The target is a PqqD family protein from Desulfosarcina ovata.

Target sequence: MSNMAAMRKPSSNQLTRTAALDCVPVKNSRVITRRMENGLVRITYPATQNTWFAKLANVFARKAPDRVFVRKLELDHLGTSVWHMIDARQSVQTIIRHFAAAQQLSSREAEVSVTQFLRELGRRGIIGMRQAP

Starting nanobody (VHH), numbered sequentially along the chain: QVQLQESGGGLVQAGGSLRLSCAASGRTFRLYTMGWFRQAPGKEREFVAAISSSGDTTNYADSVKGRFTISRDNAKNTVYLQMNSLKPEDTAVYYCAASRFLLRDTEYSYWGQGTQVTVSS

Backbone model:
């Protein structure tokens, strides 16, 4: 009799995905948001210019401070709708479900769209993730 | 990921019209902001037009306002550029592009191979 039960382990991708979907996104209080006249959200946030020459200057010139630029990110109607769901209470999974329902998307389409959007905001420092208790 | 393929380019006389199409493959086409860009020989690629994922918002370069119309058909996964009152200055390779999800940012991550438009005097 083969040991088939010992070969069934959950994949690490599934566990990582489940943990990420349970996280709660939180807006960075240091960004500035404005509702434009057309109802869309514009986010103003600080960014560091990370050029090859700036990195060399820091190494050789002893201390060139990083240059901080103010950048603006404008959301479309769908991005604005997701932005309003980020309330420091709803998990990523809950936001995906609400977005899927509101836009008549499959859960897979909504998951791809919402997670890519949140990842892009996170890379820019516009949001952070709080782990589920 | 989305893959884009333009068609409908060709030779047309000044004052004429041409309609470009861009077929997209991918599950989430209706979530992308789509744009058209063009590049004439020896010049940098320039923005022509963009349309939001829903189709409700459009933007145009000043040089084409009133002459070009961008549209989309989300059921056919296709975006169009209707070009009217064509001028020799419109001669270029035209590229279809798709931006990242849910942003109006001009950063476009997916590009077609381009289609040639030539406007003769």
């Amino acid at each position: 009799m083969s040991n088939m039960a010992a070969m069934r382990k959950p994949s690490s991708n599934q566990l990582t995905r489940t943990a990420a979907l349970d996280c709660v996104p939180v807006k960075n209080s240091r960004v500035i948001t404005r509702r434009m006249e057309n109802g869309l959200v514009r986010i103003t946030y600080p960014a560091t210019q990370n050029t090859w020459f700036a990195k060399l200057a820091n190494v050789f010139a002893r201390k060139a401070p990083d240059r901080v630029f103010v950048r603006k990110l404008e959301l479309d109607h769908l991005g604005t709708s997701v932005w309003h769901m980020i309330d420091a209470r709803q998990s990523v999974q809950t936001i995906i479900r609400h977005f899927a329902a509101a836009q008549q998307l499959s859960s897979r389409e909504a998951e791809v769209s919402v997670t890519q959007f949140l990842r892009e905001l996170g890379r820019r420092g516009i949001i952070g993730m709080r782990q589920a208790p | 990921q989305v893959q884009l393929q333009e068609s409908g380019g060709g030779l047309v006389q000044a004052g004429g019209s041409l309609r470009l199409s861009c077929a997209a493959s991918g599950r989430t086409f209706r979530l992308y902001t789509m744009g058209w860009f063009r590049q004439a020989p020896g010049k940098e690629r320039e923005f022509v037009a963009a349309i939001s994922s829903s189709g409700d918002t459009t933007n145009y370069a000043d040089s084409v306002k009133g002459r070009f119309t961008i549209s989309r058909d989300n059921a056919k996964n296709t975006v169009y550029l209707q070009m009217n009152s064509l001028k020799p200055e419109d001669t270029a390779v035209y590229y279809c592009a798709a931006s990242r999800f849910l942003l109006r940012d001009t950063e476009y991550s997916y590009w077609g191979q381009g289609t040639q438009v030539t406007v003769s005097s």

All structures here are modelled, so every effect on binding is a prediction rather than a measurement.

## Mutant 1: D56S

Asp56 sits in the binder's CDR2, with no assignable contacts because the starting design has no reliable pose. On the matter of D56S, predicted binding is essentially unaffected. Ser56 finds no lasting partner on the target, and the starting design remains the incumbent, the best design so far.

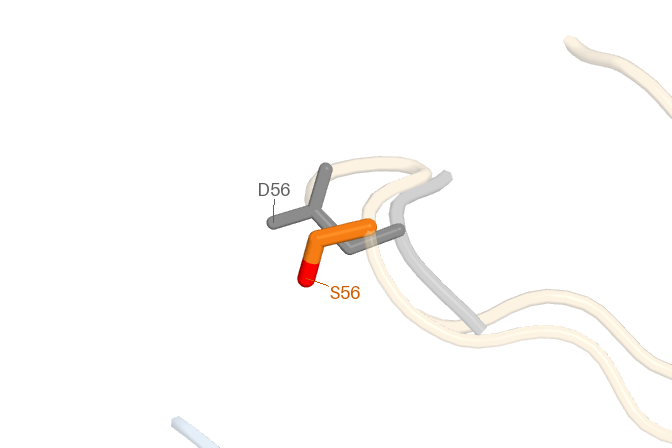
D56S, with no target residue near enough to draw; close-ups show the old side chain in gray, the new in orange and target residues in blue. Each close-up shows one of several predicted models, with close polar atoms joined by dashes; only those that persist from model to model count as bonds in the text.

## Mutant 2: T57G

The binder's neighboring Thr57 likewise has no defined partner. If you make T57G, predicted binding stays about where it was. Removing the side chain leaves the pose unresolved, and threonine stays.

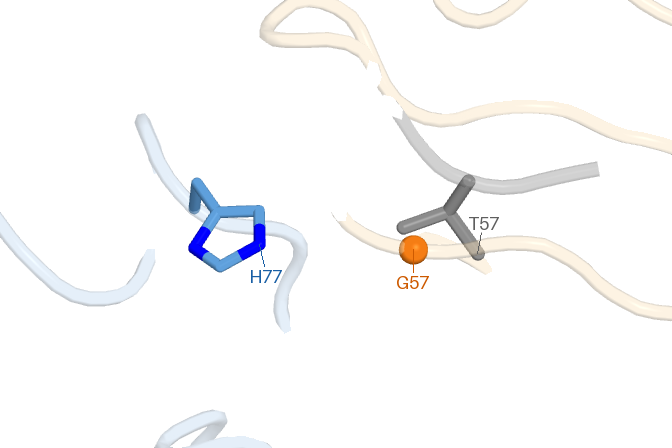
T57G beside target His77.

## Mutant 3: T28R

T28R puts a long, positive side chain in CDR1, where Thr28 has no established contacts. The mutant is predicted to underperform the incumbent and is dropped. Its placement is also uncertain, so contacts cannot explain the loss.

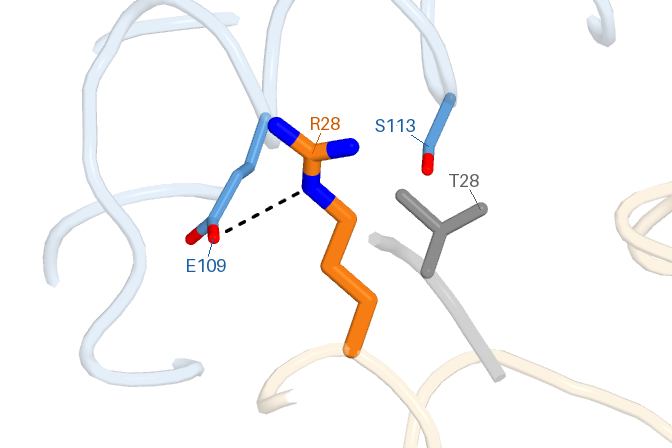
T28R with target Glu109 and Ser113.

## Mutant 4: S54N

S54N exchanges a hydroxyl for an amide at CDR2's Ser54, whose contacts are undefined. Computationally, this mutant binds more favorably than the incumbent and replaces it. Asn54 rests against target His77 and hydrogen-bonds to it. The longer side chain may reach a partner that serine cannot, helping the nanobody settle.

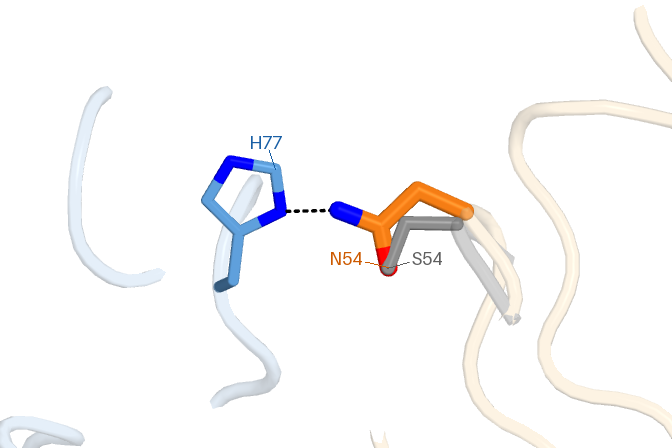
S54N with target His77.

## Mutant 5: D105N

Asp105, in CDR3, forms a salt bridge with target Arg124, and D105N removes its charge. By the model's reckoning, the mutant is about as good a binder as the incumbent, which stays. Asn105 holds no consistent contact, suggesting that the bridge contributes little overall.

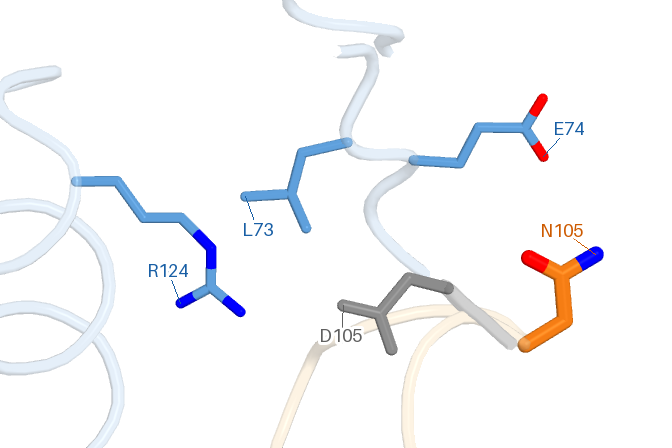
D105N with target Leu73, Glu74 and Arg124.

## Mutant 6: L31K

Leu31, in CDR1, lies against target Leu105. With L31K, predicted binding suffers badly, and leucine is retained. The mutant has no dependable pose, probably because a charged group is costly to bury against a hydrophobic partner.

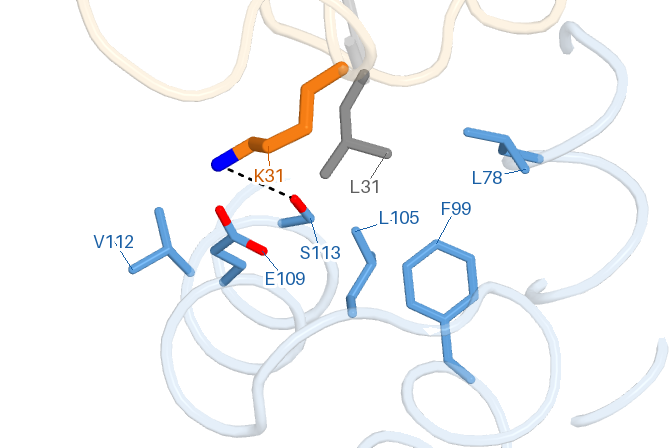
L31K with target residues including Leu78, Phe99 and Leu105.

## Mutant 7: F101L

CDR3's Phe101 leans on Ser113 and Gln116 in a target helix. If you make F101L, predicted binding goes up, and the substitution joins S54N in the incumbent. Leu101 touches only Ser113, and binder Arg104 loses its packing against target Leu75. These losses do not explain the gain, though a smaller side chain may fit more easily beside the helix.

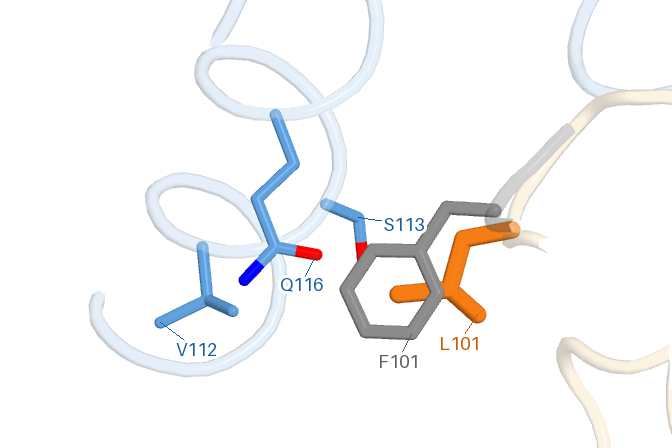
F101L with target Val112, Ser113 and Gln116.

## Mutant 8: R27D

R27D reverses the charge of CDR1's Arg27, which only grazes target Glu109. The mutant outperforms the incumbent in the prediction and is carried forward.

Asp27 has no stable contact of its own. However, binder Thr28 now hydrogen-bonds to target Glu109, while binder Arg100 bonds to that residue's backbone, packs against target Val112 and is no longer close to the target's positive Arg123 and Arg124. The benefit therefore seems indirect, arising from better-placed neighbors and less repulsion.

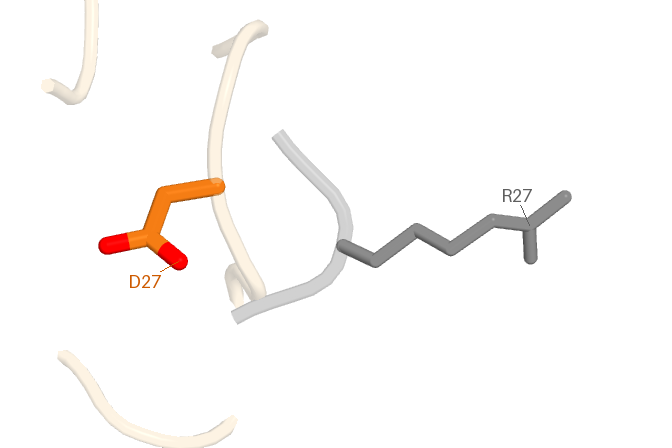
R27D, with the old binder laid onto the new pose and no target residue near enough to draw.

## Mutant 9: L102I

Leu102, in CDR3, nestles among target Leu78, Gly79, Ser113 and Phe117, and its backbone hydrogen-bonds to that of target Asp76. Computationally, L102I binds less favorably than the incumbent and is set aside.

The pose shifts: Ile102 meets target Leu73 and Phe117, while binder Leu101 takes over the Asp76, Leu78 and Gly79 contacts. Binder Leu103 loses Leu73 and Phe117, and binder Arg100 loses its bond to target Glu109. Branching next to the backbone may suit this site poorly, pushing the loop out of register.

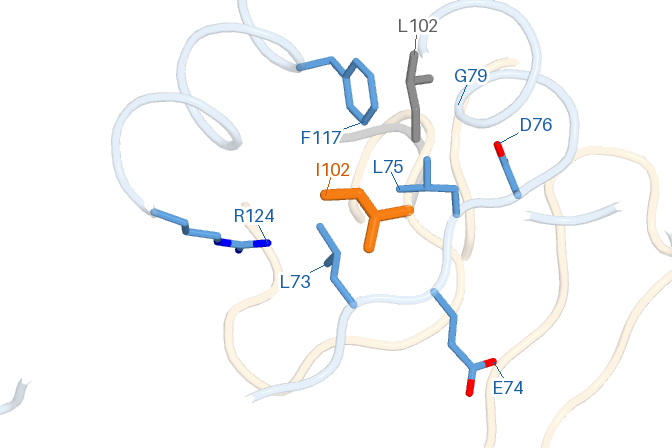
L102I with target residues including Leu73, Asp76 and Phe117.

## Mutant 10: L102P

L102P puts a rigid ring in place of the same well-packed leucine. By the model's reckoning, this is a weaker binder than the incumbent, so it is not kept. Pro102 preserves the backbone bond and most of the packing but loses target Ser113, and binder Arg100 again releases target Glu109. Proline probably fills the site less completely.

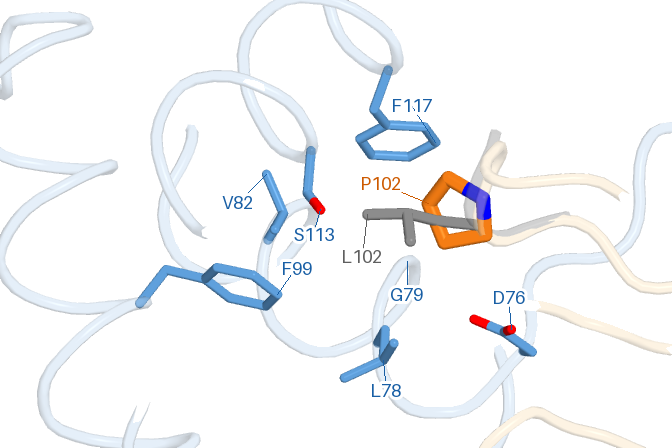
L102P with target residues including Leu78, Ser113 and Phe117.

## Mutant 11: L102Y

L102Y brings a larger, aromatic side chain to leucine's place against target Leu78 and Phe117. Predicted binding suffers, and the incumbent stands. Tyr102 keeps all of leucine's contacts and adds a hydrogen bond to target Ser113, so the contacts offer no clear explanation. Crowding, or the cost of burying a hydroxyl, may outweigh the new bond.

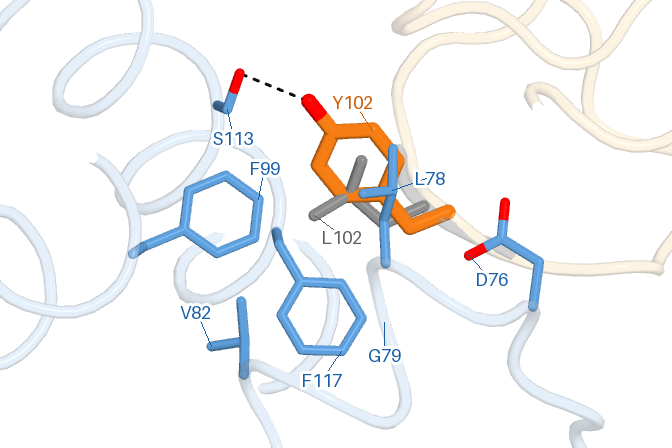
L102Y with target residues including Leu78, Ser113 and Phe117.

## Mutant 12: L102S

L102S swaps the leucine lodged between the target's helical residues for a small, polar serine. If you make this change, predicted binding drops sharply, so Leu102 stays.

The pose moves, and Ser102 merely brushes target residues Leu73 to Asp76. Binder Ser53 and Arg100 find new hydrogen bonds, but binder Arg30, Arg100 and Leu103 lose their holds on target Gln104, Glu109 and Leu73, respectively. Together, the substitutions here suggest that leucine's size, shape and hydrophobicity anchor the loop.

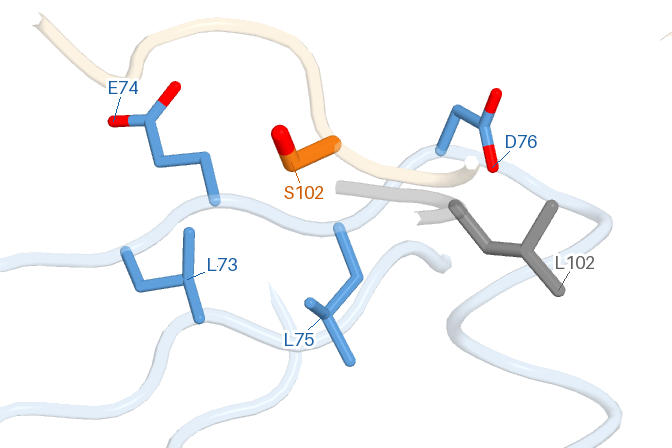
L102S with target Leu73 to Asp76, the old binder laid onto the new pose.

## Mutant 13: R104P

Arg104, in CDR3, packs against target Leu40, Glu74 and Asp76, and makes both a salt bridge and a backbone-to-backbone hydrogen bond with Glu74, a strand residue. R104P is predicted to underperform the incumbent by a wide margin and is discarded.

Pro104 hardly reaches Glu74, binder Leu102 loses target Asp76 and Ser113, and binder Arg100 loses target Glu109. Proline has no backbone NH and restricts the chain's shape, so it likely disrupts pairing with the target strand.

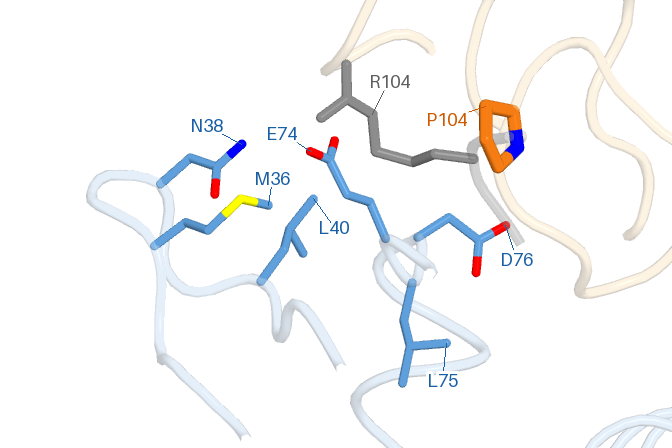
R104P with target residues including Leu40, Glu74 and Asp76.

## Mutant 14: D105E

In the current incumbent, binder Asp105 lies near the similarly negative target Glu74. Computationally, D105E binds comparably and is not adopted. Glu105 has no persistent partner, which again suggests that this position contributes little.

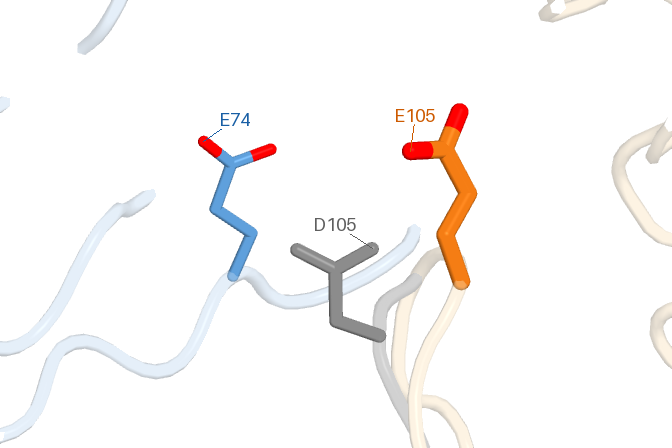
D105E with target Glu74.

## Mutant 15: L31D

L31D places a negative charge where binder Leu31 meets target Leu105. By the model's reckoning, the mutant is a far weaker binder, and the incumbent holds. As with lysine, no reliable pose emerges. Since both charges fail, the position probably needs a nonpolar side chain.

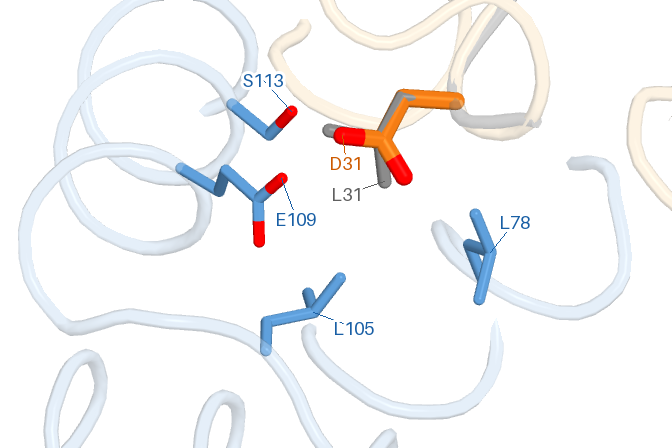
L31D laid onto the earlier design's pose, with target Leu78, Leu105, Glu109 and Ser113.

## Mutant 16: R104K

R104K conserves the positive charge with which binder Arg104 engages target Glu74. Predicted binding is largely unaffected, and arginine stays. Lys104 keeps the backbone bond, salt bridge and packing with Glu74 but gives up target Leu40 and Asp76. Arginine's additional contacts thus appear dispensable.

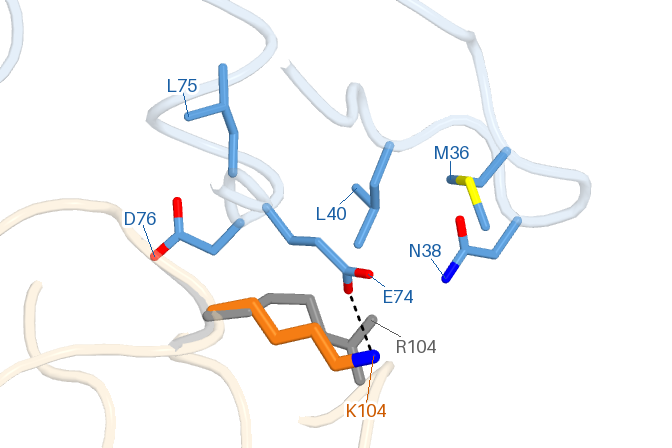
R104K with target residues including Leu40, Glu74 and Asp76.

## Mutant 17: L101P

Binder Leu101 by now rests on target Gln116 and Glu120. If you make L101P, predicted binding falls steeply, so leucine is kept.

Pro101 only skims target Asp76, and binder Thr28 loses target Glu109. Binder Arg100 leaves target Glu109 and Val112 for a salt bridge with Glu120, which brings it near the target's positive Arg124. Proline likely distorts CDR3 just beside its anchor.

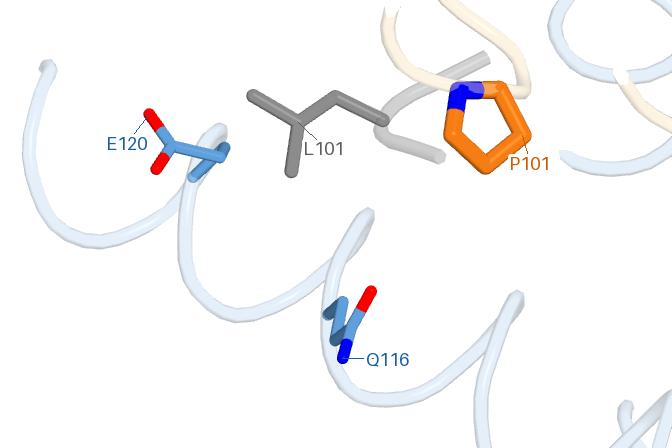
L101P with target Gln116 and Glu120.

## Mutant 18: R104F

R104F puts an uncharged ring in place of the arginine that touches target Leu40, Glu74 and Asp76. The mutant is predicted to outperform the incumbent and succeeds it.

Phe104 keeps the Leu40 packing and the backbone bond to Glu74, without the salt bridge. Binder Ser53 gains hydrogen bonds to Asp76, binder Thr57 meets target Asn38, and binder Asp105 no longer sits near Glu74, although binder Arg100 loses target Glu109. Read alongside proline and lysine, this suggests that backbone pairing matters more here than charge, and that a ring suits Leu40.

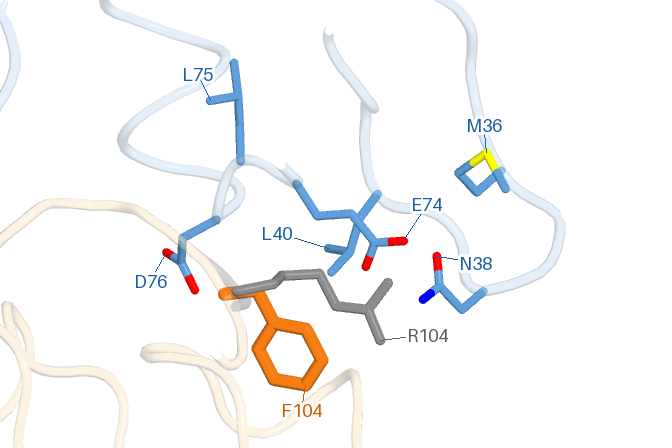
R104F with target residues including Asn38, Leu40 and Glu74.

## The final design

The best design carries R27D/S54N/F101L/R104F. It is predicted to bind far better than the start, and its interface is modelled with confidence.

Final sequence: QVQLQESGGGLVQAGGSLRLSCAASGDTFRLYTMGWFRQAPGKEREFVAAISSNGDTTNYADSVKGRFTISRDNAKNTVYLQMNSLKPEDTAVYYCAASRLLLFDTEYSYWGQGTQVTVSS

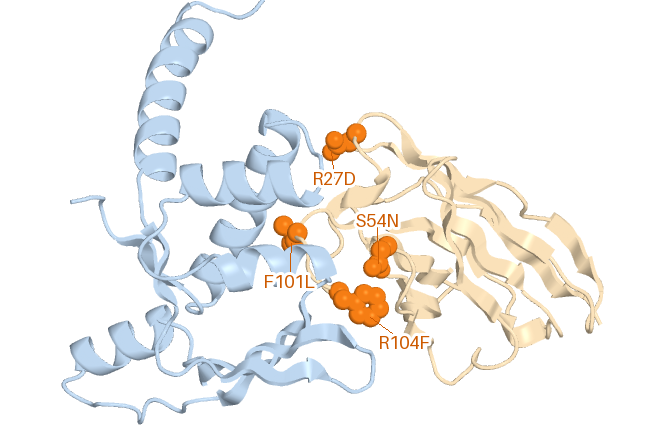
The whole final complex, with the target in pale blue, the binder in pale orange and the R27D/S54N/F101L/R104F side chains as orange spheres.

## What this target wants

The predictions favor a CDR3 that pairs its backbone with the target's, at Asp76 through binder position 102 and at Glu74 through position 104, while presenting hydrophobic side chains. Leucine is preferred at 102, against target Leu78, Gly79, Ser113 and Phe117. Of the residues tried, leucine also does best at 101, and phenylalanine at 104. Binder Leu103, never varied, covers target Leu73 and Phe117.

Around this core, they favor a nonpolar binder Leu31 against target Leu105, Asn54 to hydrogen-bond with target His77, and aspartate over arginine at binder position 27. Binder Thr28 bonds to target Glu109, and the untested binder Glu107 forms salt bridges with target Arg123 and Arg124. Binder positions 56 and 105 tolerate the substitutions tried.

In the binder, the predictions argue against a charge at 31, arginine at 28, proline at 101, 102 or 104, and a smaller, bulkier or differently branched replacement for Leu102.